# Recognizing an acidic patch on a histidine kinase

This site on a histidine kinase mixed carboxylates and small polar groups with a few nonpolar surfaces, spread over helices and loops. An antibody covering it had to replace the hydrogen bonds of displaced water while finding something to pack against.

Target sequence, possibly a single domain: MKISDVLRSKGGGVVTIKPDETVSGLLSLLAEHRIGACVVSIDGSTVDGIVSERDVVRHLHTSGTGILEAPVSQIMTSDVTTGSADDDIAALAGTMTEQRVRHVPIVDGEGRLTAIVSIGDVVKHRLSELQSEADQLRDYITH

Starting antibody Fv: VH: QVQLVQSGAEVKKPGASVKVSCKAFGYTFTTYAMHWVRQAPGQGLEWVGWIFPLLGITNYAQKFQGRVTMTRDTSISTAYMELSRLRSDDTAVYYCARRIEGSPALAIWGQGTMVTVSS VL: DIQMTQSPSSVSASVGDRVTIACRASESVDIYVNWYQQRPGKAPQLLIYAASYLASGVPSRFSGSGSGTDFTLTINSLQPEDFATYYCQQNWGFYPTFGGGTKLEIK

The two are predicted to dock like this:
Amino acid sequence: MKISDVLRSKGGGVVTIKPDETVSGLLSLLAEHRIGACVVSIDGSTVDGIVSERDVVRHLHTSGTGILEAPVSQIMTSDVTTGSADDDIAALAGTMTEQRVRHVPIVDGEGRLTAIVSIGDVVKHRLSELQSEADQLRDYITH
Amino acid sequence: QVQLVQSGAEVKKPGASVKVSCKAFGYTFTTYAMHWVRQAPGQGLEWVGWIFPLLGITNYAQKFQGRVTMTRDTSISTAYMELSRLRSDDTAVYYCARRIEGSPALAIWGQGTMVTVSS
Amino acid sequence: DIQMTQSPSSVSASVGDRVTIACRASESVDIYVNWYQQRPGKAPQLLIYAASYLASGVPSRFSGSGSGTDFTLTINSLQPEDFATYYCQQNWGFYPTFGGGTKLEIK
Repeated sequence: MKISDVLRSKGGGVVTIKPDETVSGLLSLLAEHRIGACVVSIDGSTVDGIVSERDVVRHLHTSGTGILEAPVSQIMTSDVTTGSADDDIAALAGTMTEQRVRHVPIVDGEGRLTAIVSIGDVVKHRLSELQSEADQLRDYITH
Repeated sequence: QVQLVQSGAEVKKPGASVKVSCKAFGYTFTTYAMHWVRQAPGQGLEWVGWIFPLLGITNYAQKFQGRVTMTRDTSISTAYMELSRLRSDDTAVYYCARRIEGSPALAIWGQGTMVTVSS
Repeated sequence: DIQMTQSPSSVSASVGDRVTIACRASESVDIYVNWYQQRPGKAPQLLIYAASYLASGVPSRFSGSGSGTDFTLTINSLQPEDFATYYCQQNWGFYPTFGGGTKLEIK
């Protein structure tokens, strides 16, 4: 199963935030869209970073409330692992596990942001894939 | 149509306190921090602090710690800055300001409130 | 706190001149420097944010540049309305700070 299959079932739209936005603005955006992370992009197409509720909680703990009016670029992860719609779902799951990331931005052949895939998306479709394999094996040995 | 309207000028004696108000119009008051910046006559701009109205969280410049208190009343979309134990070098225009959409830069400013501290 | 050192403190120039104002941060502030114009008796107005982006309604004769610690504001072809005081500000740190200001006076 390819990531393109996951994206077809998931629907459209990628929520992004500009690196210049405040951390408090990030919290409002995450709450509005009911998401735990978003891609940081200066124009909606580049992948400049990724930032999560966990990043905000960590920096509030270590640095205090002053972070709330600082730019998102101060707390984002700039070294972002990306994927392709052509990637296999099992390979992406491996990448997420190895790099301990819960979200992977998907880019096209020109490096432009097209989607984001969460660990939840991967788990859902990987379980469906394993169930299908088990059913096919069962059918083979019963006929 | 976003604007900030401040309370009028104040004349105070040394040792007194002053409370300046800033009423917000045209946006969701609770989701933007309100900054306070002052300017003594003939001098530059000095950041005093901010309040995030949703939670009442504040951040004060070190110079003002212990003398400034920032509060808000969300029911009337109004932020307040109170400065205590006034001295003559607190004479300044006090501005409230809010950031632009998408940046922490301060694009929306109140008209300023002159606070004069004299014996 | 991050200190912002602004130079010169004043400059005399004529209409049509090109003027450059410098701002130095005591430590890296990435691109997060803003520039404000203040006319006498008025509140500051935002000119430039994030080092180089013009605020809405700001004439194209204003430009900003820089990253890290060194930043500049440039005014090409000065107009009579540009004679004012200019302030830089960083908002990278947790305590936003202003430069000391540059007064631009007519020669």

All structures and effects here were computed rather than measured, and real binding may differ. Residues are numbered sequentially along each chain, without an antibody numbering scheme. Each round edited the best design so far, called the reference.

## Light-chain aromatics and the heavy-chain loops

Round 1 combined heavy-chain I57T/T58H with light-chain Y32K/W92Q. Heavy-chain I57 had rested on target T65 and L68, and T58 had grazed T65. Light-chain Y32 had hydrogen-bonded to target P19, D20 and S73, while W92 covered P71, S73 and Q74. The set was predicted to diminish binding. No reliable pose emerged, but losing two rings plausibly cost packing.

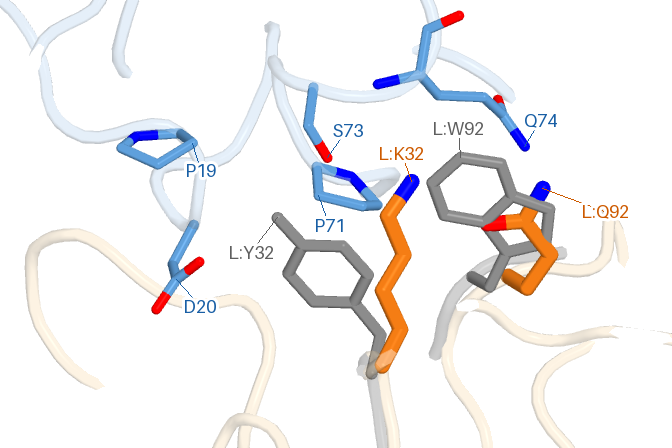
Light-chain Y32K/W92Q is laid onto the reference pose, with old side chains gray, new ones orange, and target P19, D20, P71, S73 and Q74 blue. The close-ups each come from a single predicted structure, whose polar contacts are dashed; some don't hold up in repeat predictions, and the text doesn't count them.

Round 2 made heavy-chain T58S/R99S/S103A and light-chain Y32R. Heavy-chain R99 had formed a salt bridge with target E21 and a hydrogen bond to T22, whereas heavy-chain T58 and S103 made only glancing contacts. Predicted binding diminished, and the antibody could not be placed confidently. Losing the salt bridge or the tyrosine's hydrogen bonds may have been responsible.

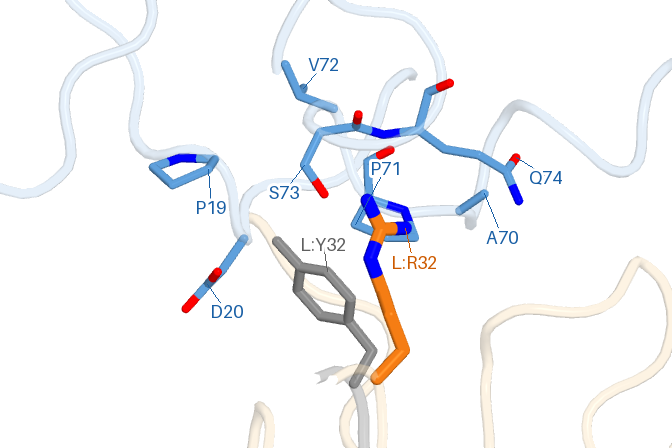
Light-chain Y32R is overlaid on the reference pose near target P19, D20, P71 and S73.

## The rim and the helix-facing surface

Round 3 tested light-chain Y53R, where tyrosine had brushed target D20 and I42. The edit was predicted to boost binding and entered the reference. Arginine found no steady partner, so contacts did not explain the gain, although longer-range attraction to the acidic surface may have contributed.

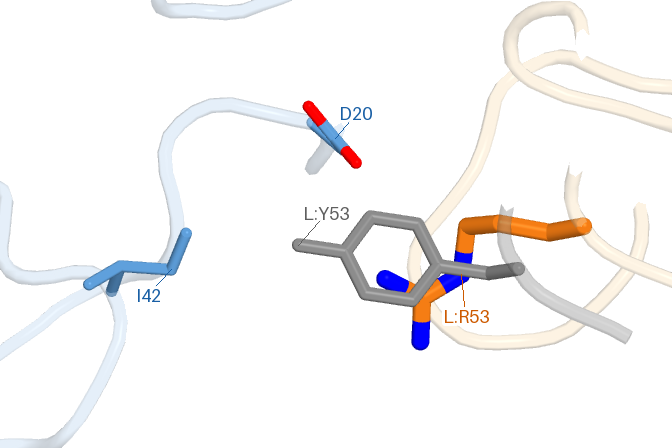
Light-chain Y53R is shown with target D20 and I42.

Round 4 joined heavy-chain W50Y/I57Y/S103L to light-chain F94N. Heavy-chain W50 had lain across target T65, G66, L68 and E69, sharing T65 and L68 with heavy-chain I57. Light-chain F94 had covered target S63, G66, I67 and A70. Modelled binding diminished sharply, with no dependable pose. Reshaping several neighboring packing groups probably spoiled their joint fit.

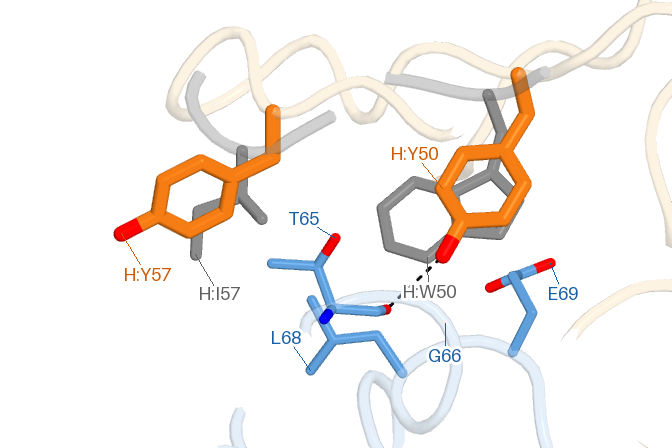
Heavy-chain W50Y/I57Y appears beside target T65, G66, L68 and E69.

Round 5 introduced light-chain I31Y at a position without stable target contact. Predicted binding was essentially unchanged, and the edit was not kept. Tyrosine packed against target D20 and hydrogen-bonded to it, perhaps only repaying the cost of displacing water.

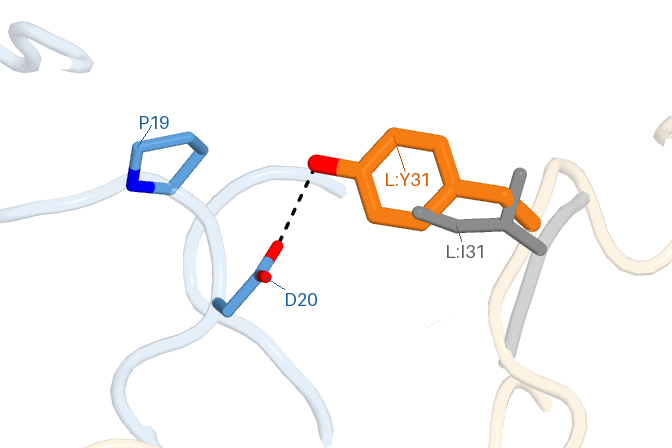
Light-chain I31Y is shown with target P19 and D20.

## Light-chain CDR3 and the surrounding loops

Round 6 paired heavy-chain P104A with light-chain W92Y/F94D/P96L. Heavy-chain P104 had leaned on target T22. Light-chain W92 had met target P71 and Q74, F94 had covered the patch around target G66, and light-chain P96 lacked a steady partner. Binding was predicted to diminish greatly. The pose was uncertain, but aspartate seemed a poor substitute for phenylalanine near target E69.

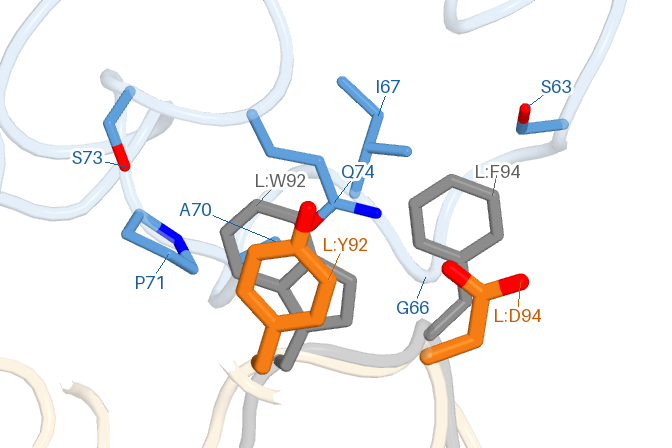
Light-chain W92Y/F94D is drawn with target S63, G66, I67, A70, P71 and Q74.

Round 7 repeated light-chain W92Y/F94D, now with heavy-chain P53L/P104G. Of those prolines, only heavy-chain P104 had steadily touched the target, at T22. Expected binding diminished, again without a trustworthy pose. Suspicion fell on the shared light-chain pair, though neither round isolated it.

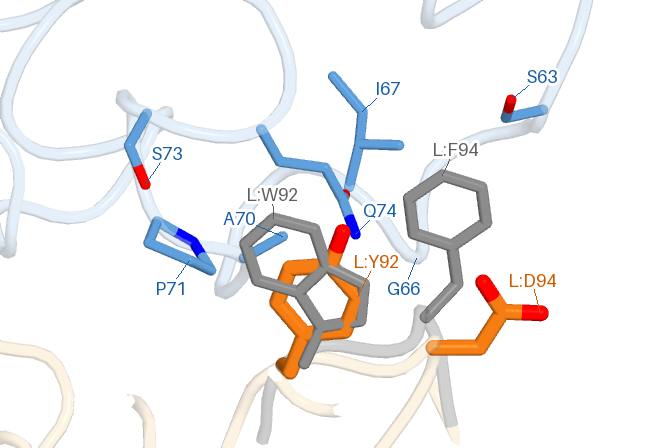
Light-chain W92Y/F94D appears among target S63, G66, I67, A70, P71 and Q74.

Round 8 made heavy-chain F52S/L54K and light-chain D30K/N91T. Heavy-chain F52 had packed against target S24, and light-chain N91 had skimmed target E69, A70 and P71; the other two had no lasting contacts. The combination diminished predicted binding severely and left the pose unresolved. Added positive charge apparently could not offset the other changes, which included losing a ring.

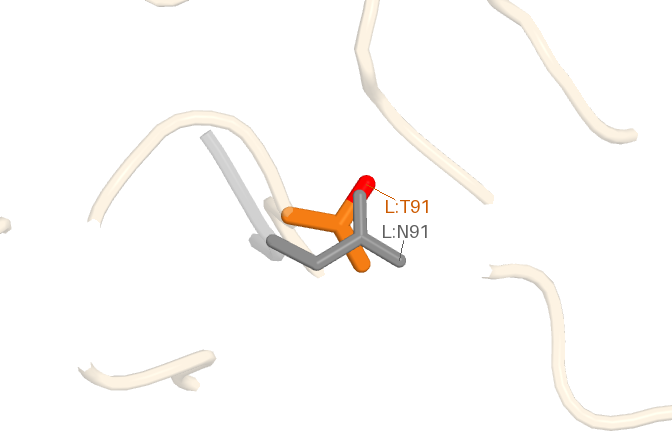
Light-chain N91T is shown with no target residue close enough to draw.

Round 9 combined heavy-chain I57N/G102R with light-chain Y32E/W92T. Heavy-chain I57 had contacted target T65 and L68, and G102 had grazed target D20 and E21. Both light-chain rings had touched target P71, with the tyrosine also bonding to D20 and S73. Computed binding was greatly diminished. No pose was convincing, but lost packing and a new carboxylate near target D20 were plausible causes.

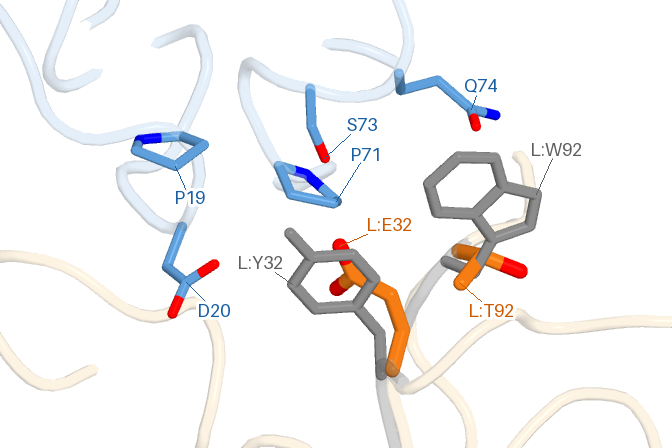
Light-chain Y32E/W92T is laid onto the reference pose beside target D20, P71, S73 and Q74.

Round 10 tried heavy-chain N59G, where asparagine had lightly touched target T65 and G66. This was predicted to diminish binding, and placement became uncertain. Such faint contacts explained little; glycine may have loosened the segment supporting heavy-chain I57.

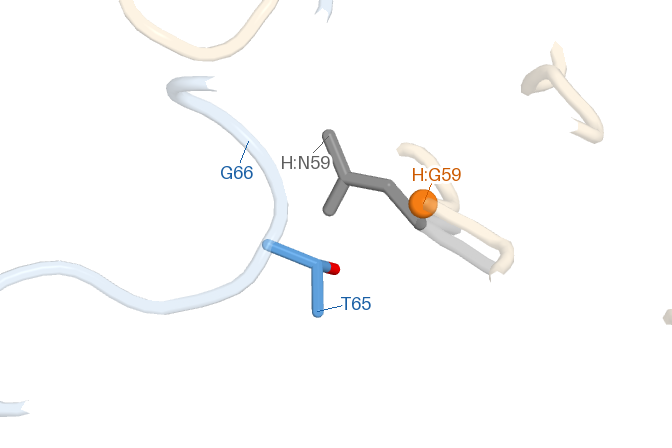
Heavy-chain N59G is shown with target T65 and G66.

In round 11, light-chain W92L replaced the ring lying on target P71 and Q74. Modelled binding diminished. Leucine retained both packing partners but lost the backbone hydrogen bond to Q74, suggesting that the broad indole also helped position the loop.

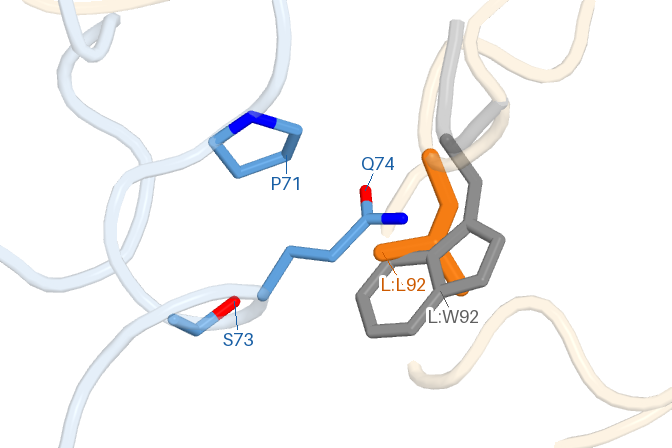
Light-chain W92L appears with target P71, S73 and Q74.

## Heavy-chain CDR3 at the acidic loop

Round 12 made heavy-chain S103Y, where serine had just reached target D20 and T22. Binding was expected to diminish. Tyrosine packed against D20, possibly shielding the carboxylate from water without supplying a hydrogen bond in return.

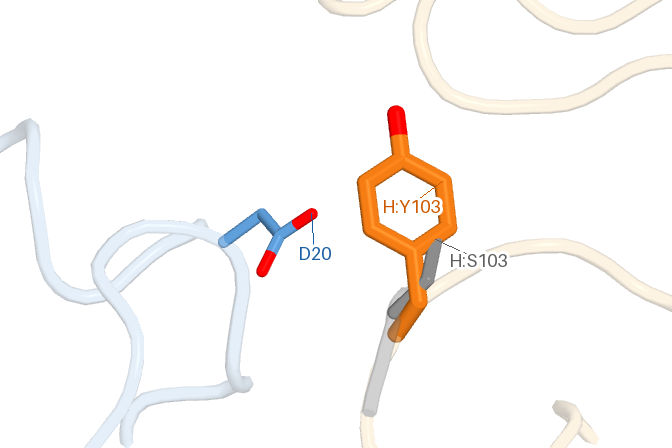
Heavy-chain S103Y is drawn beside target D20.

Round 13 tested heavy-chain P104A alone, removing the proline that rested on target T22. The edit boosted predicted binding and joined light-chain Y53R in the reference. Alanine only grazed target T22 and E69, and heavy-chain R99 lost its hydrogen bond to T22. These contacts did not explain the gain, which perhaps came from releasing proline's backbone constraint. The edit was therefore unlikely to have caused the loss in round 6.

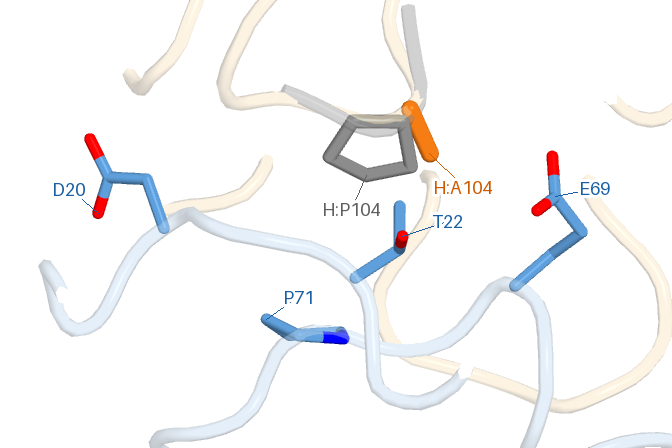
Heavy-chain P104A is shown with target D20, T22, E69 and P71.

## The base of light-chain CDR3

Round 14 introduced light-chain N91L, replacing an amide at the edge of target E69, A70 and P71. Predicted binding diminished. Leucine brushed only A70 and P71. Heavy-chain R99 regained its bond to target T22, and heavy-chain A104 gained a backbone bond to target D20. However, heavy-chain I57 left target L68, and light-chain Y32 lost its bond to D20. In this setting, the losses apparently outweighed the gains.

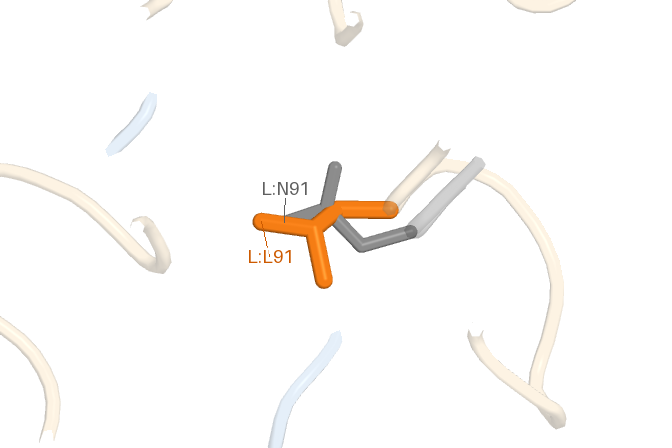
Light-chain N91L appears with no target residue near enough to draw.

Round 15 replaced the same loosely engaged asparagine through light-chain N91T. Computed binding stayed about level, and the reference stood. Threonine kept the faint contacts with target E69, A70 and P71, suggesting that another small polar group served equally well.

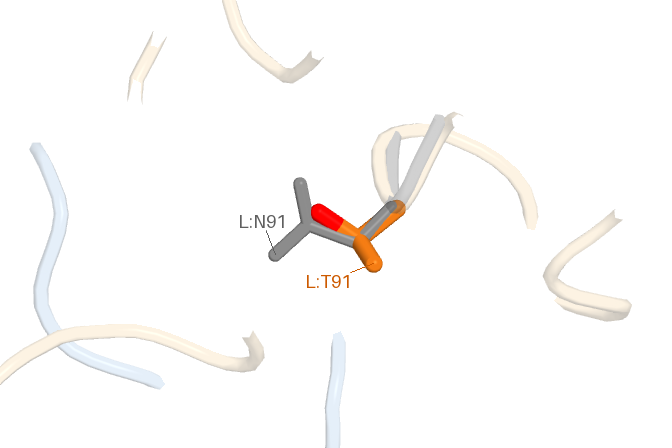
Light-chain N91T is shown without target residues in drawing range.

Round 16 combined heavy-chain I100L with light-chain N91L/F94Q/P96R. Light-chain N91 had skimmed target E69, A70 and P71, and F94 had covered target S63, G66 and I67; the other two lacked steady contacts. The set was predicted to boost binding greatly and became the reference.

Light-chain R96 now hydrogen-bonded to the backbone of target E69, and light-chain Q94 rested on target G66. Light-chain L91 packed against target P71 and bonded through its backbone to Q74. Heavy-chain R99, G102 and S103 gained hydrogen bonds to target T22, E21 and D20, respectively, while heavy-chain L100 stayed unengaged. Light-chain Y32 released target D20, and light-chain W92 left target P71. Arginine's reach may have reseated the interface so that the previously unfavorable leucine fitted, but no single edit could be credited.

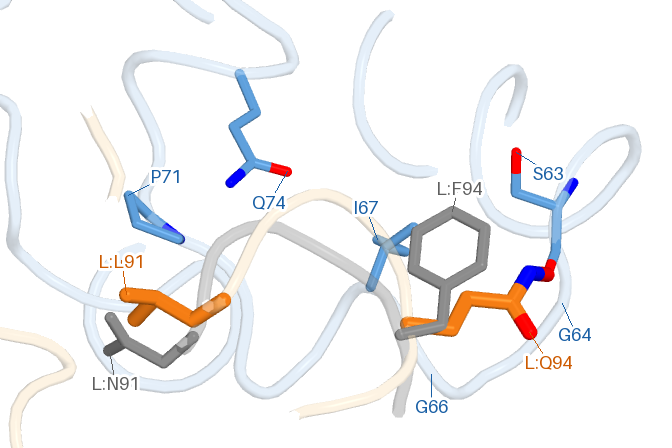
Light-chain N91L/F94Q is drawn with target S63, G66, I67, P71 and Q74.

## The whole interface

The best design came from round 16 and carried heavy-chain I100L/P104A and light-chain Y53R/N91L/F94Q/P96R. Its predicted binding far exceeded that of the start, with moderate confidence in the modelled interface.

Final sequence: VH: QVQLVQSGAEVKKPGASVKVSCKAFGYTFTTYAMHWVRQAPGQGLEWVGWIFPLLGITNYAQKFQGRVTMTRDTSISTAYMELSRLRSDDTAVYYCARRLEGSAALAIWGQGTMVTVSS VL: DIQMTQSPSSVSASVGDRVTIACRASESVDIYVNWYQQRPGKAPQLLIYAASRLASGVPSRFSGSGSGTDFTLTINSLQPEDFATYYCQQLWGQYRTFGGGTKLEIK

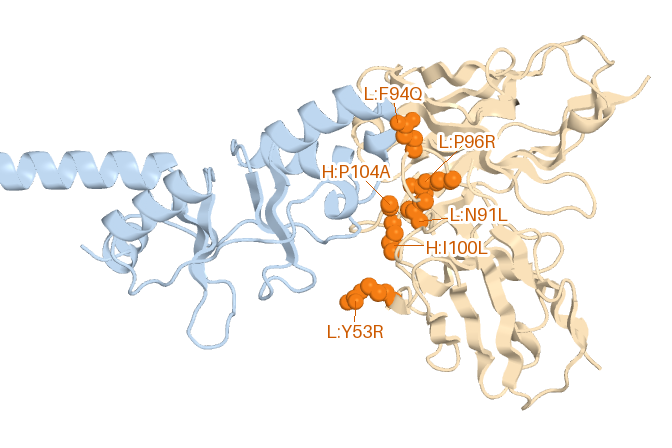
The final complex shows the target in pale blue, the antibody in pale orange, and side chains differing from the start as orange spheres.

The predictions favored hydrogen-bond donors at the target's acids: heavy-chain R99 at E21, heavy-chain S103 and the A104 backbone at D20, and heavy-chain H35 and light-chain R96 at E69. They also favored designs retaining aromatic or nonpolar cover, with heavy-chain W50 and I57 over target T65 and L68, heavy-chain F52 on target S24, and light-chain Y32 and W92 around target Q74. Alanine was preferred to proline at heavy-chain 104, and arginine to tyrosine at light-chain 53, which finally lay against target I42. Light-chain L91, Q94 and R96 were favored only as a group, alongside heavy-chain L100.

The predictions disfavored glycine at heavy-chain 59, tyrosine at heavy-chain 103, leucine at light-chain 92, and light-chain N91L on its own. Less specifically, they argued against combinations that stripped several packing groups or brought new carboxylates toward this already acidic surface.